# Nanobody replacements against a translation elongation factor-like protein

The target is a translation elongation factor-like protein from Anaerolineaceae, possibly a single domain of it.

Target sequence: MEGKKVGEVVHYYDRISVAVIDVRGALKIGDTVHFLGHGSDFQQSISSMQIENEPILQANLGDMIALKTIKPVKRGTTLYVITD

Starting nanobody, numbered sequentially along the chain: QVQLVETGGGLVQAGGSLRLSCAASGNIADFNSVGWYRQAPGKQRELVAAIRSSGKELYADSVQGRFTISRDNAKNAVYLQMNSLTPEDTAVYFCNAQNYDFGLIIITFRYWGQGTQVTVSS

Here is the predicted structure of the unmutated complex.
């Protein structure tokens, strides 16, 4: 399913399953995101996002955020928000 | 730990230009992103422009083509050239730096300047 690009993975902390995302479009808790590229092709709901170790409900263009993932992702993987 | 100080704000007529500067106490080349956000009264703070460590430049749609971000690593400074200003550009402008830390529990963090007022009169 095709969606709007909202970010790109710039780093991944394997031990805690957290990706650092360069946010390119709005995304919020509860959105379904598609991780695509560099060996990834899966979807998940966003249940946890943080800036400075503080929970946030929404991220916008320009933010660098920490996002919990259900599977490992590599740097360069693209995020799309799926709306229907 | 990192200090960001904005200068160059002020009052300008619509259609005019203004250049903002941000001096940093830390080495700006070490940040994953440096840039500018703004906040108008009653509105949420929003990105204006940023430069990522990769060299990628980001602009809000509302300023694309009118504003140019740049940095000077030798002077440890970030600049925002604002042209064709309109009253809708009136806001407090904040210098911003973002990073993530591999050696501490903090995964991502942000630094803000104190802000500089830009007022565009009609």
């Amino acid at each position: 399913m095709e969606g709007k690009k909202v970010g790109e993975v710039v780093h991944y902390y394997d031990r805690i399953s957290v990706a650092v995302i360069d946010v390119r479009g709005a995304l919020k808790i509860g959105d379904t995101v598609h991780f695509l590229g560099h060996g990834s092709d899966f979807q998940q709901s966003i249940s946890s996002m943080q800036i400075e170790n503080e929970p946030i409900l929404q991220a916008n263009l320009g933010d660098m955020i920490a996002l919990k993932t259900i599977k490992p992702v590599k740097r360069g993987t693209t995020l799309y928000v799926i709306t229907d | 730990q990192v200090q960001l100080v904005e200068t160059g704000g002020g009052l300008v007529q619509a259609g005019g230009s203004l250049r903002l500067s941000c001096a940093a106490s830390g080495n700006i080349a070490d940040f994953n992103s440096v840039g500018w956000y703004r906040q108008a009264p009653g509105k949420q703070r929003e990105l204006v422009a940023a430069i990522r460590s990769s060299g990628k430049e980001l602009y809000a749609d509302s300023v694309q083509g009118r504003f140019t971000i740049s940095r000077d690593n030798a002077k440890n400074a970030v600049y925002l050239q604002m042209n064709s200003l309109t009253p809708e550009d009136t806001a407090v402008y904040f210098c911003n730096a973002q990073n993530y830390d591999f050696g501490l529990i903090i995964i991502t963090f942000r630094y803000w300047g104190q802000g500089t007022q830009v007022t565009v009169s009609s």

Every structure and outcome here comes from computational prediction, and none from an experiment.

## F109Y and R110K

Problem: The starting design is our baseline, and it has no reliable pose from which to read contacts. If F109Y and R110K go into its CDR3 loop, is the modelled complex more or less stable?

Solution: Less stable. The pose remains uncertain, so we cannot say why adding a hydroxyl and exchanging one positive side chain for another hurts. The baseline stays.

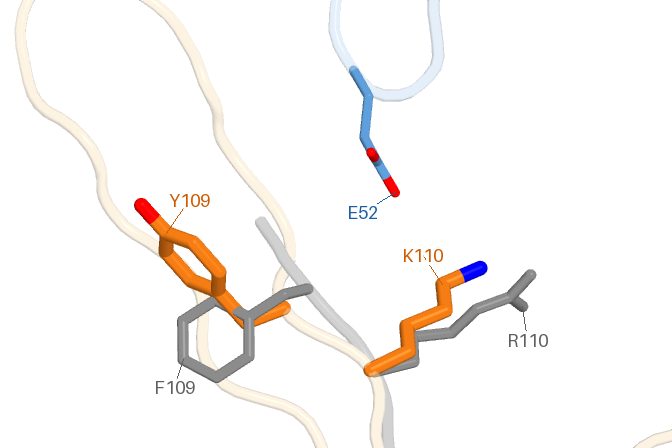
F109Y and R110K with target E52, the old binder laid onto the new pose (old side chains gray, new ones orange, target residues blue). These views use one predicted model apiece and draw its polar contacts as dashes; only those that persist from model to model count as bonds in the text.

## L58F and R110G

Problem: L58F enlarges a CDR2 side chain, and R110G removes one from CDR3. Neither old residue has dependable contacts. Is this variant predicted to be the better binder?

Solution: No, predicted worse. It also lacks a trustworthy pose, leaving the cause open, and is set aside.

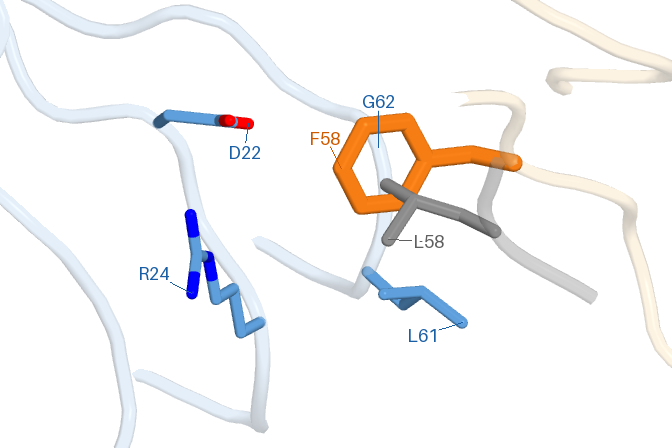
L58F with target D22, R24, L61 and G62.

## I107L and R110K

Problem: I107L moves a branch along a hydrophobic CDR3 side chain, while R110K preserves a positive charge. The old residues' partners are unknown. What does the pair do to predicted affinity?

Solution: It reduces it, and the pose is still unresolved. All the variants so far replace binder R110, but never alone, so the blame is uncertain. We keep the starting design.

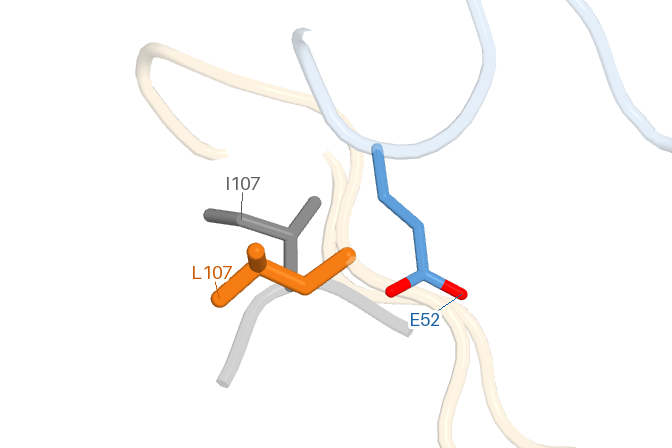
I107L with target E52, the old binder laid onto the new pose.

## Y59L and Y100H

Problem: Y59L in CDR2 and Y100H in CDR3 replace two tyrosines whose contacts cannot yet be assigned. Would the predicted complex gain or lose stability?

Solution: It loses stability. No reliable arrangement emerges to explain the loss, and both tyrosines stay.

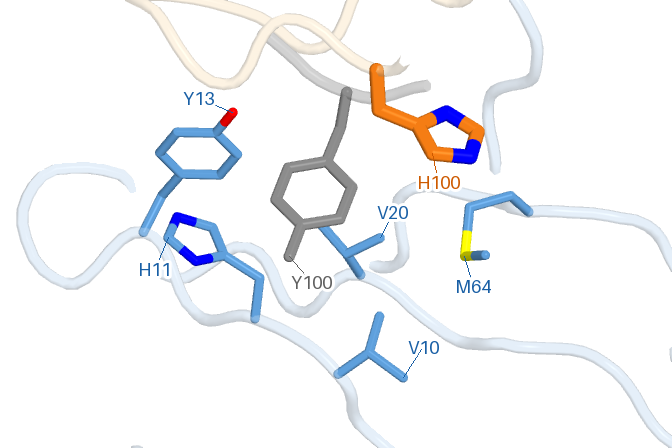
Y100H with target V10, H11, Y13, V20 and M64.

## T108V

Problem: T108V exchanges a hydroxyl in CDR3 for a methyl group of similar size. The threonine has no established partners. Should we expect a better binder?

Solution: Yes, predicted better, and this variant becomes the baseline. A credible pose appears, with binder V108 resting against target V20, M64, I65 and A66 and forming a main-chain hydrogen bond with target E52. This strand surface is hydrophobic, so valine probably suits it by avoiding the cost of burying a hydroxyl.

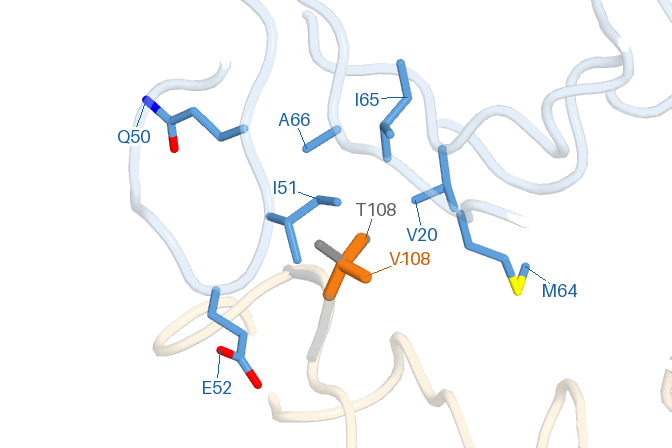
T108V with target V20, E52, M64, I65 and A66.

## L104M

Problem: Binder L104, in CDR3, lies against target Y13. How does L104M, with its unbranched, more flexible side chain, affect predicted affinity?

Solution: It leaves it about the same. M104 makes no consistent contact, while binder I106 picks up target N53. The leucine's contact seems dispensable or easily offset. The baseline keeps L104.

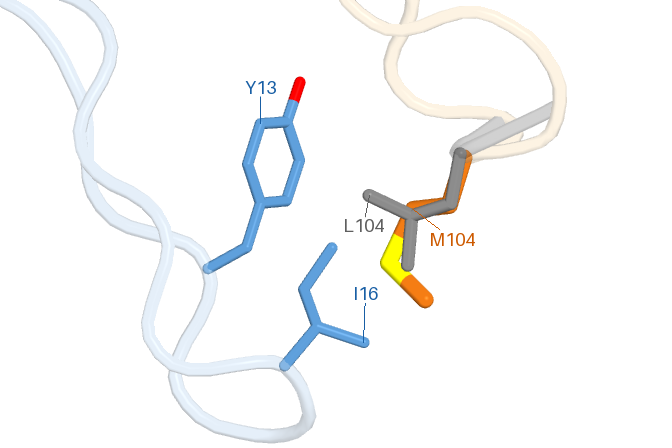
L104M with target Y13 and I16.

## F102E and I106F

Problem: In CDR3, F102 has no lasting contact with the target, and I106 touches target E52. With F102E and I106F, is the modelled complex more or less stable?

Solution: More stable, and both replacements join the baseline. E102 leans on target Y13 and hydrogen-bonds to it through its own backbone, while F106 meets target N53. Binder L104 lets go of target Y13, and binder F109 of target E52. Trading an unused hydrophobic ring for a polar residue may help the loop settle, but the credit cannot be divided here.

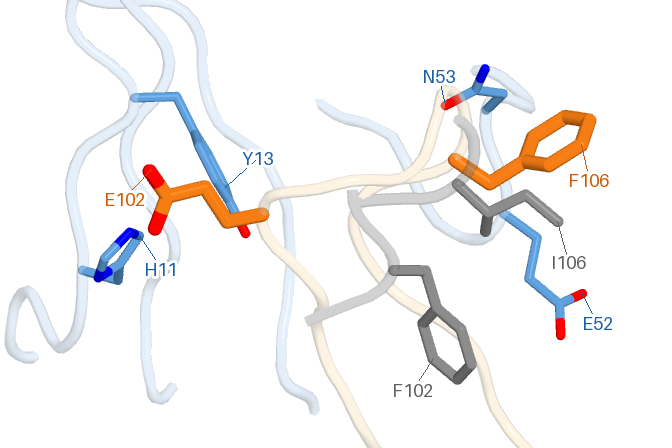
F102E and I106F with target H11, Y13, E52 and N53.

## I107T

Problem: Binder I107 sits against target Y13, I16, V18 and A66, a largely hydrophobic patch. I107T makes it smaller and polar. Is the variant predicted to bind better?

Solution: Yes, predicted better, giving a new baseline. T107 lies against target E52 and hydrogen-bonds to the backbone of target E52 and N53. Binder F106 leaves target N53 for Y13 and I16, and binder V108 gains packing against target V20.

The neighbours apparently divide the work: threonine holds the polar loop backbone, while phenylalanine covers part of the patch that isoleucine vacates.

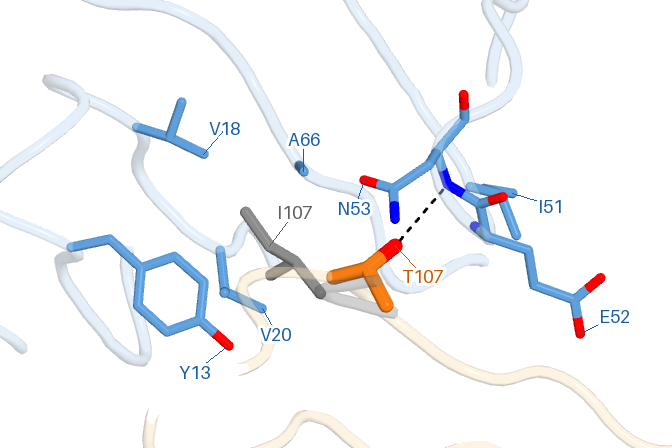
I107T with target Y13, V18, E52, N53 and A66.

## I105P and F109D

Problem: In CDR3, I105 only grazes target Y13, and F109 only grazes target E52. What do I105P and F109D do to predicted affinity?

Solution: They reduce it sharply, and neither is kept. P105 has no stable contact, and D109 remains at the edge of target E52. Binder F106 gains target V18 and A66, but T107 loses its hydrogen bond to the target E52 backbone. Repulsion between aspartate and glutamate could disturb this stretch, though proline's backbone restriction might also contribute.

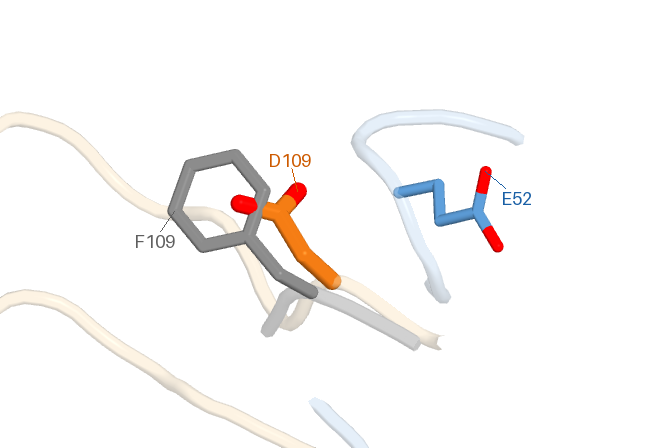
F109D with target E52.

## Y100V and F106W

Problem: Binder Y100 hydrogen-bonds to the backbone of target V10 and packs against target V10, H11, V20 and M64. Binder F106 covers target Y13 and I16. Would Y100V and F106W make the predicted complex more or less stable?

Solution: Much less stable, so the baseline stands. V100 reaches only target V20, and W106 touches target Y13, V18 and A66. Binder Q98, V108 and R110 also lose interactions with target D63, V20 and E52, respectively. Valine has neither tyrosine's reach nor its hydroxyl, a plausible cause, although the bulkier tryptophan may share responsibility.

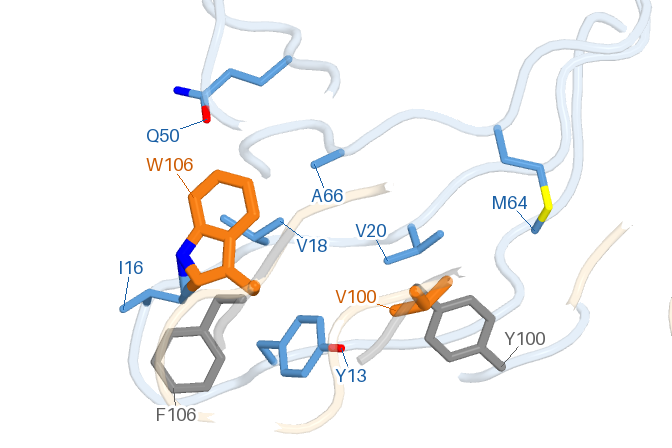
Y100V and F106W with target Y13, V18, V20, M64 and A66.

## R110K

Problem: Binder R110 forms a salt bridge with target D63, packs against target I51 and hydrogen-bonds through its backbone to target E52. Is R110K, now on its own, predicted to give a better binder?

Solution: No, predicted far worse, and arginine stays. Lysine retains the salt bridge and the packing, but the backbone hydrogen bond disappears, as does binder V108's contact with target V20. Charge alone is evidently insufficient. Arginine's longer side chain and flat, branched tip may position the neighbouring main chain in a way lysine cannot.

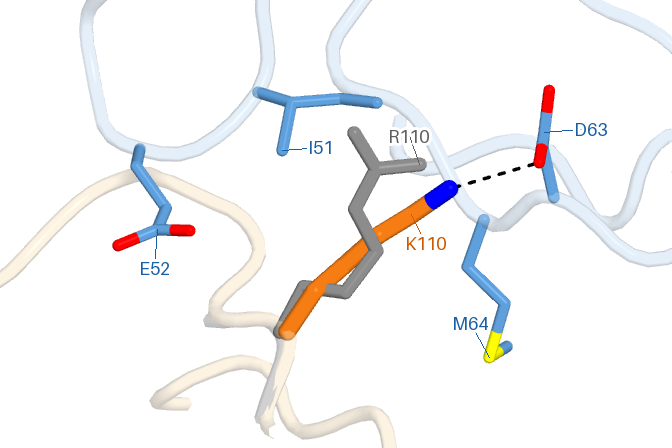
R110K with target I51, E52, D63 and M64.

## F106I

Problem: The ring of binder F106 lies on target Y13 and I16. F106I restores the original isoleucine. What happens to predicted affinity?

Solution: It falls, and F106 is retained. Isoleucine touches the same target residues, but binder V108 loses target V20. A flat ring probably fills this site better and helps seat the adjacent loop, even though the partners at position 106 are unchanged.

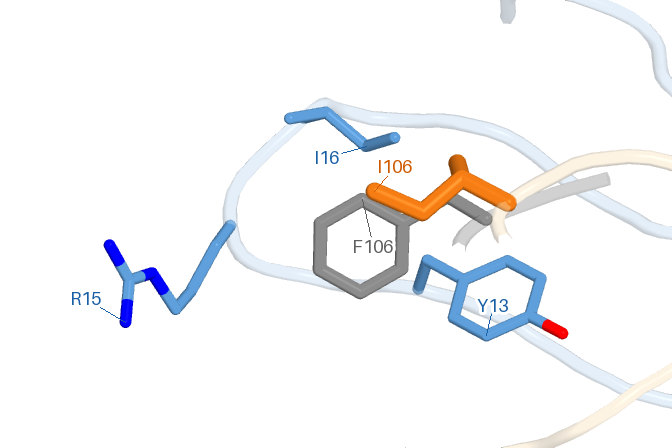
F106I with target Y13, R15 and I16.

## F106V and V108S

Problem: Binder F106 contacts target Y13 and I16. Binder V108 packs against target V20, M64 and I65 and shares a main-chain hydrogen bond with target E52. With F106V and V108S, is the modelled complex more or less stable?

Solution: Far less stable, with no dependable pose, and the variant is dropped. Both side chains shrink, and serine returns a hydroxyl to the position where valine outperformed threonine. Lost hydrophobic packing is a reasonable inference, but neither replacement is isolated.

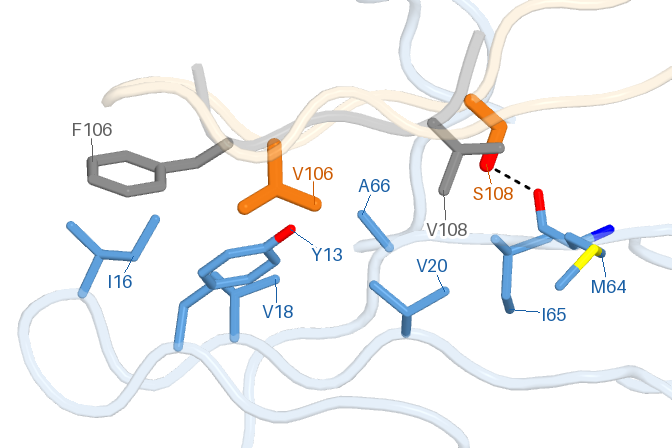
F106V and V108S with target Y13, I16, V20, M64 and I65.

## F106W and T107M

Problem: Binder F106 rests on target Y13 and I16, while T107 hydrogen-bonds to the backbone of target E52 and N53. Are F106W and T107M predicted to improve binding?

Solution: No, predicted worse, so the baseline is unchanged. W106 spreads across target Y13, I16, V18, Q50, N53 and A66. M107 touches target E52 and N53 but loses threonine's hydrogen bonds. The wider contact may fail to repay that loss, or tryptophan may itself fit poorly.

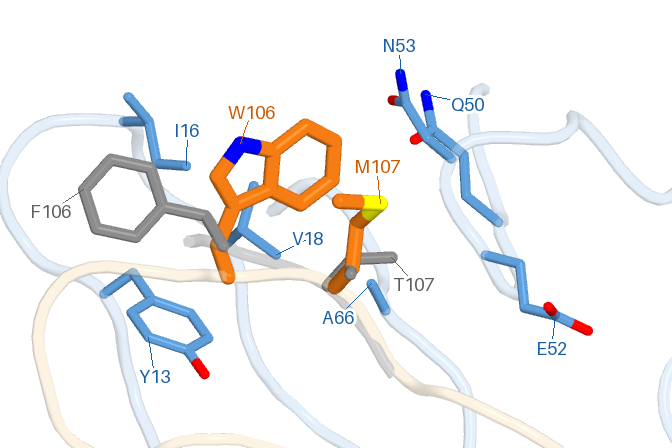
F106W and T107M with target Y13, I16, V18, Q50, E52, N53 and A66.

## Q98I and Y100H

Problem: In CDR3, Q98 hydrogen-bonds to the backbone of target G62 and M64 and packs against target D63 and M64. Binder Y100 bonds to the target V10 backbone and also touches target H11, V20 and M64. What do Q98I and Y100H do to predicted affinity?

Solution: They reduce it greatly, and the pose becomes unreliable. Isoleucine cannot supply glutamine's side-chain hydrogen bonds, and histidine is shorter than tyrosine. Either change could loosen the hold on the target backbone. Neither is carried forward.

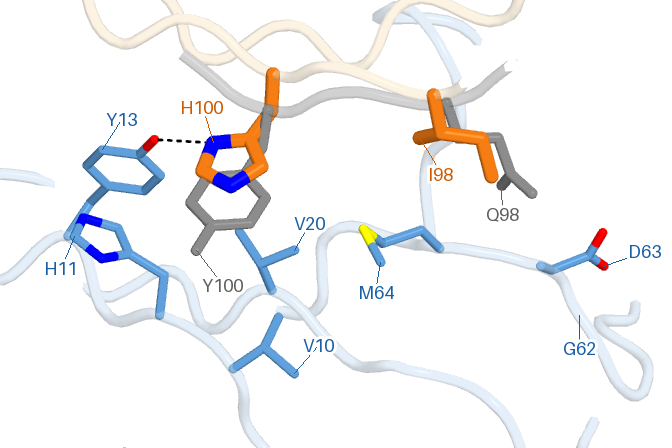
Q98I and Y100H with target V10, H11, V20, G62, D63 and M64.

## D101S and I105P

Problem: Binder D101, in CDR3, hydrogen-bonds through its backbone to target Y13, which binder I105 just brushes. Would D101S and I105P raise or lower the complex's predicted stability?

Solution: They raise it, and this variant becomes the baseline. S101 keeps the backbone bond, and P105 still only brushes target Y13. The gains lie elsewhere: binder E102 hydrogen-bonds to target H11 through both backbone and side chain, and binder F109 packs against target E52.

Proline may shape the loop, or removing the negative charge beside E102 may help it settle. Proline's acceptability here also points toward F109D as the likelier problem in their earlier pairing.

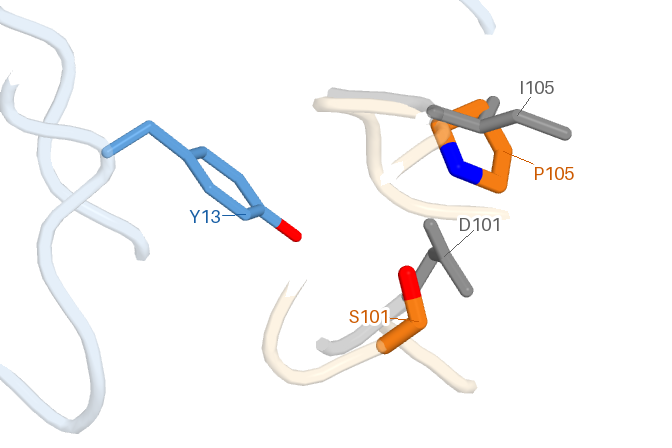
D101S and I105P with target Y13.

## Y100F and R110D

Problem: Binder Y100 bonds to the target V10 backbone and packs along the nearby strands. Binder R110 engages target I51, E52 and D63. Is the variant with Y100F and R110D predicted to be the better binder?

Solution: No, predicted far worse, and it is discarded. No convincing pose remains. Phenylalanine lacks the hydrogen-bonding hydroxyl, while aspartate would bring a negative charge toward acidic target residues. Since even R110K does badly, this result cannot establish the hydroxyl's separate worth.

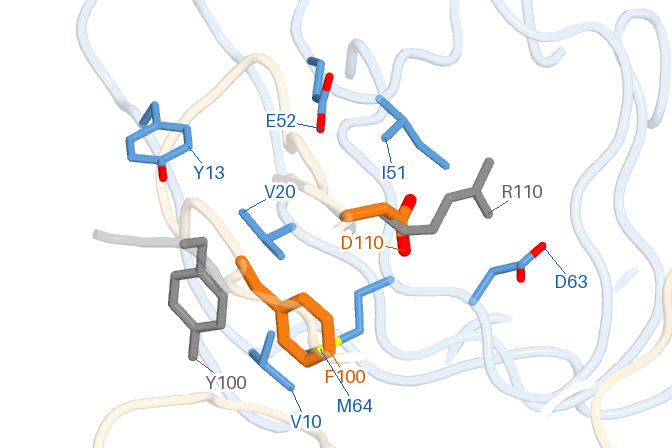
Y100F and R110D with target V10, V20, I51, E52 and D63, the variant laid onto the earlier design's pose.

## Y100D and F106V

Problem: Binder Y100 spans target V10, H11, V20 and M64, and binder F106 now touches target Y13, R15 and I16. How do Y100D and F106V change predicted affinity?

Solution: They lower it greatly, so both rings stay. D100 hydrogen-bonds to target H11 and Y13 and touches V20. V106 meets target Y13, I16 and V18, with a backbone bond to Q50. Binder T107 and R110 gain interactions, but E102 loses its bonds to target H11 and Q98 its packing on target D63. The new polar contacts apparently cannot make up for the lost aromatic packing and hydrogen bonds.

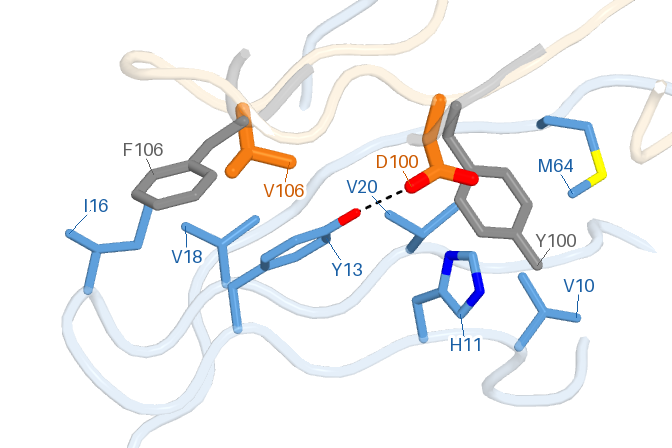
Y100D and F106V with target V10, H11, Y13, I16, V18, V20 and M64.

## R110M

Problem: Binder R110 packs against target I51, bonds through its backbone to target E52 and pairs with target D63. R110M keeps a long side chain but removes the charge. Is the modelled complex more or less stable?

Solution: Much less stable, with no trustworthy pose, and the baseline holds. Methionine cannot form the salt bridge. Together with the lysine result, this suggests that the site needs arginine's shape as well as its charge.

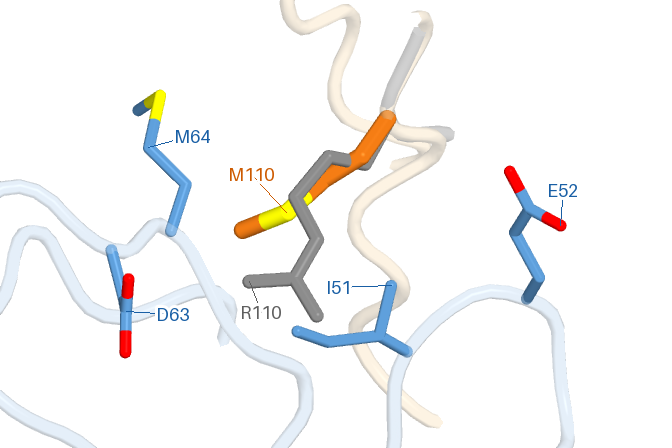
R110M with target I51, E52, D63 and M64, the variant laid onto the earlier design's pose.

## What this target wants from a binder

The best design overall carries D101S, F102E, I105P, I106F, I107T and T108V. It is predicted to bind far better than the start and has a confidently modelled interface.

Final sequence: QVQLVETGGGLVQAGGSLRLSCAASGNIADFNSVGWYRQAPGKQRELVAAIRSSGKELYADSVQGRFTISRDNAKNAVYLQMNSLTPEDTAVYFCNAQNYSEGLPFTVFRYWGQGTQVTVSS

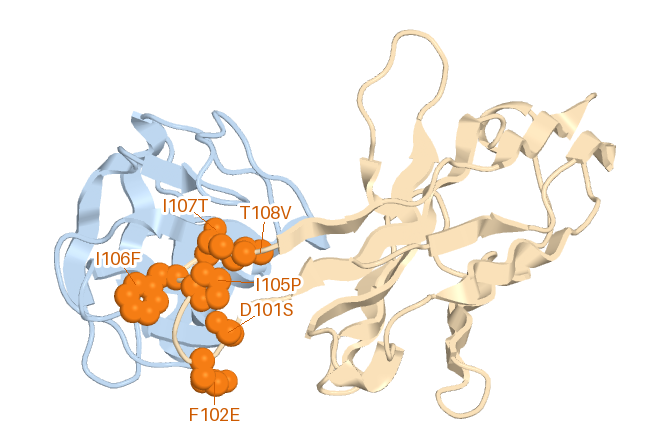
The final complex, with the target pale blue, the binder pale orange and side chains that differ from the start as orange spheres.

The predictions favor a CDR3 that combines hydrophobic packing with hydrogen bonds to the target backbone. Single replacements give the clearest guidance: a small hydrophobic valine at binder 108 for target V20, M64 and I65; threonine at 107 for the backbone of target E52 and N53; phenylalanine at 106 for target Y13, R15 and I16; and arginine at 110 for target I51, E52 and D63.

Paired replacements support, less directly, a polar amide at binder Q98 for the backbone of target G62 and M64, and a hydroxyl-bearing ring at Y100 for target V10, H11, V20 and M64. They also favor S101, E102 and P105 in a loop that bonds to target H11 and Y13.

Outside CDR3, binder N32 touches target M64, Y37 hydrogen-bonds to target G62 and D63, L47 packs against target L61 and G62, and R52 forms a salt bridge with target D22. Binder K56 and L58 lie against target R24, with K56 bringing like charges close. None of these positions is tested alone.

The predictions argue against replacing binder R110, even with lysine, against a hydroxyl at 108 and against shrinking the ring at 106. More tentatively, they disfavor replacing Y100, tryptophan at 106, hydrophobic residues at 98 or 107, and an acid at 109 beside target E52.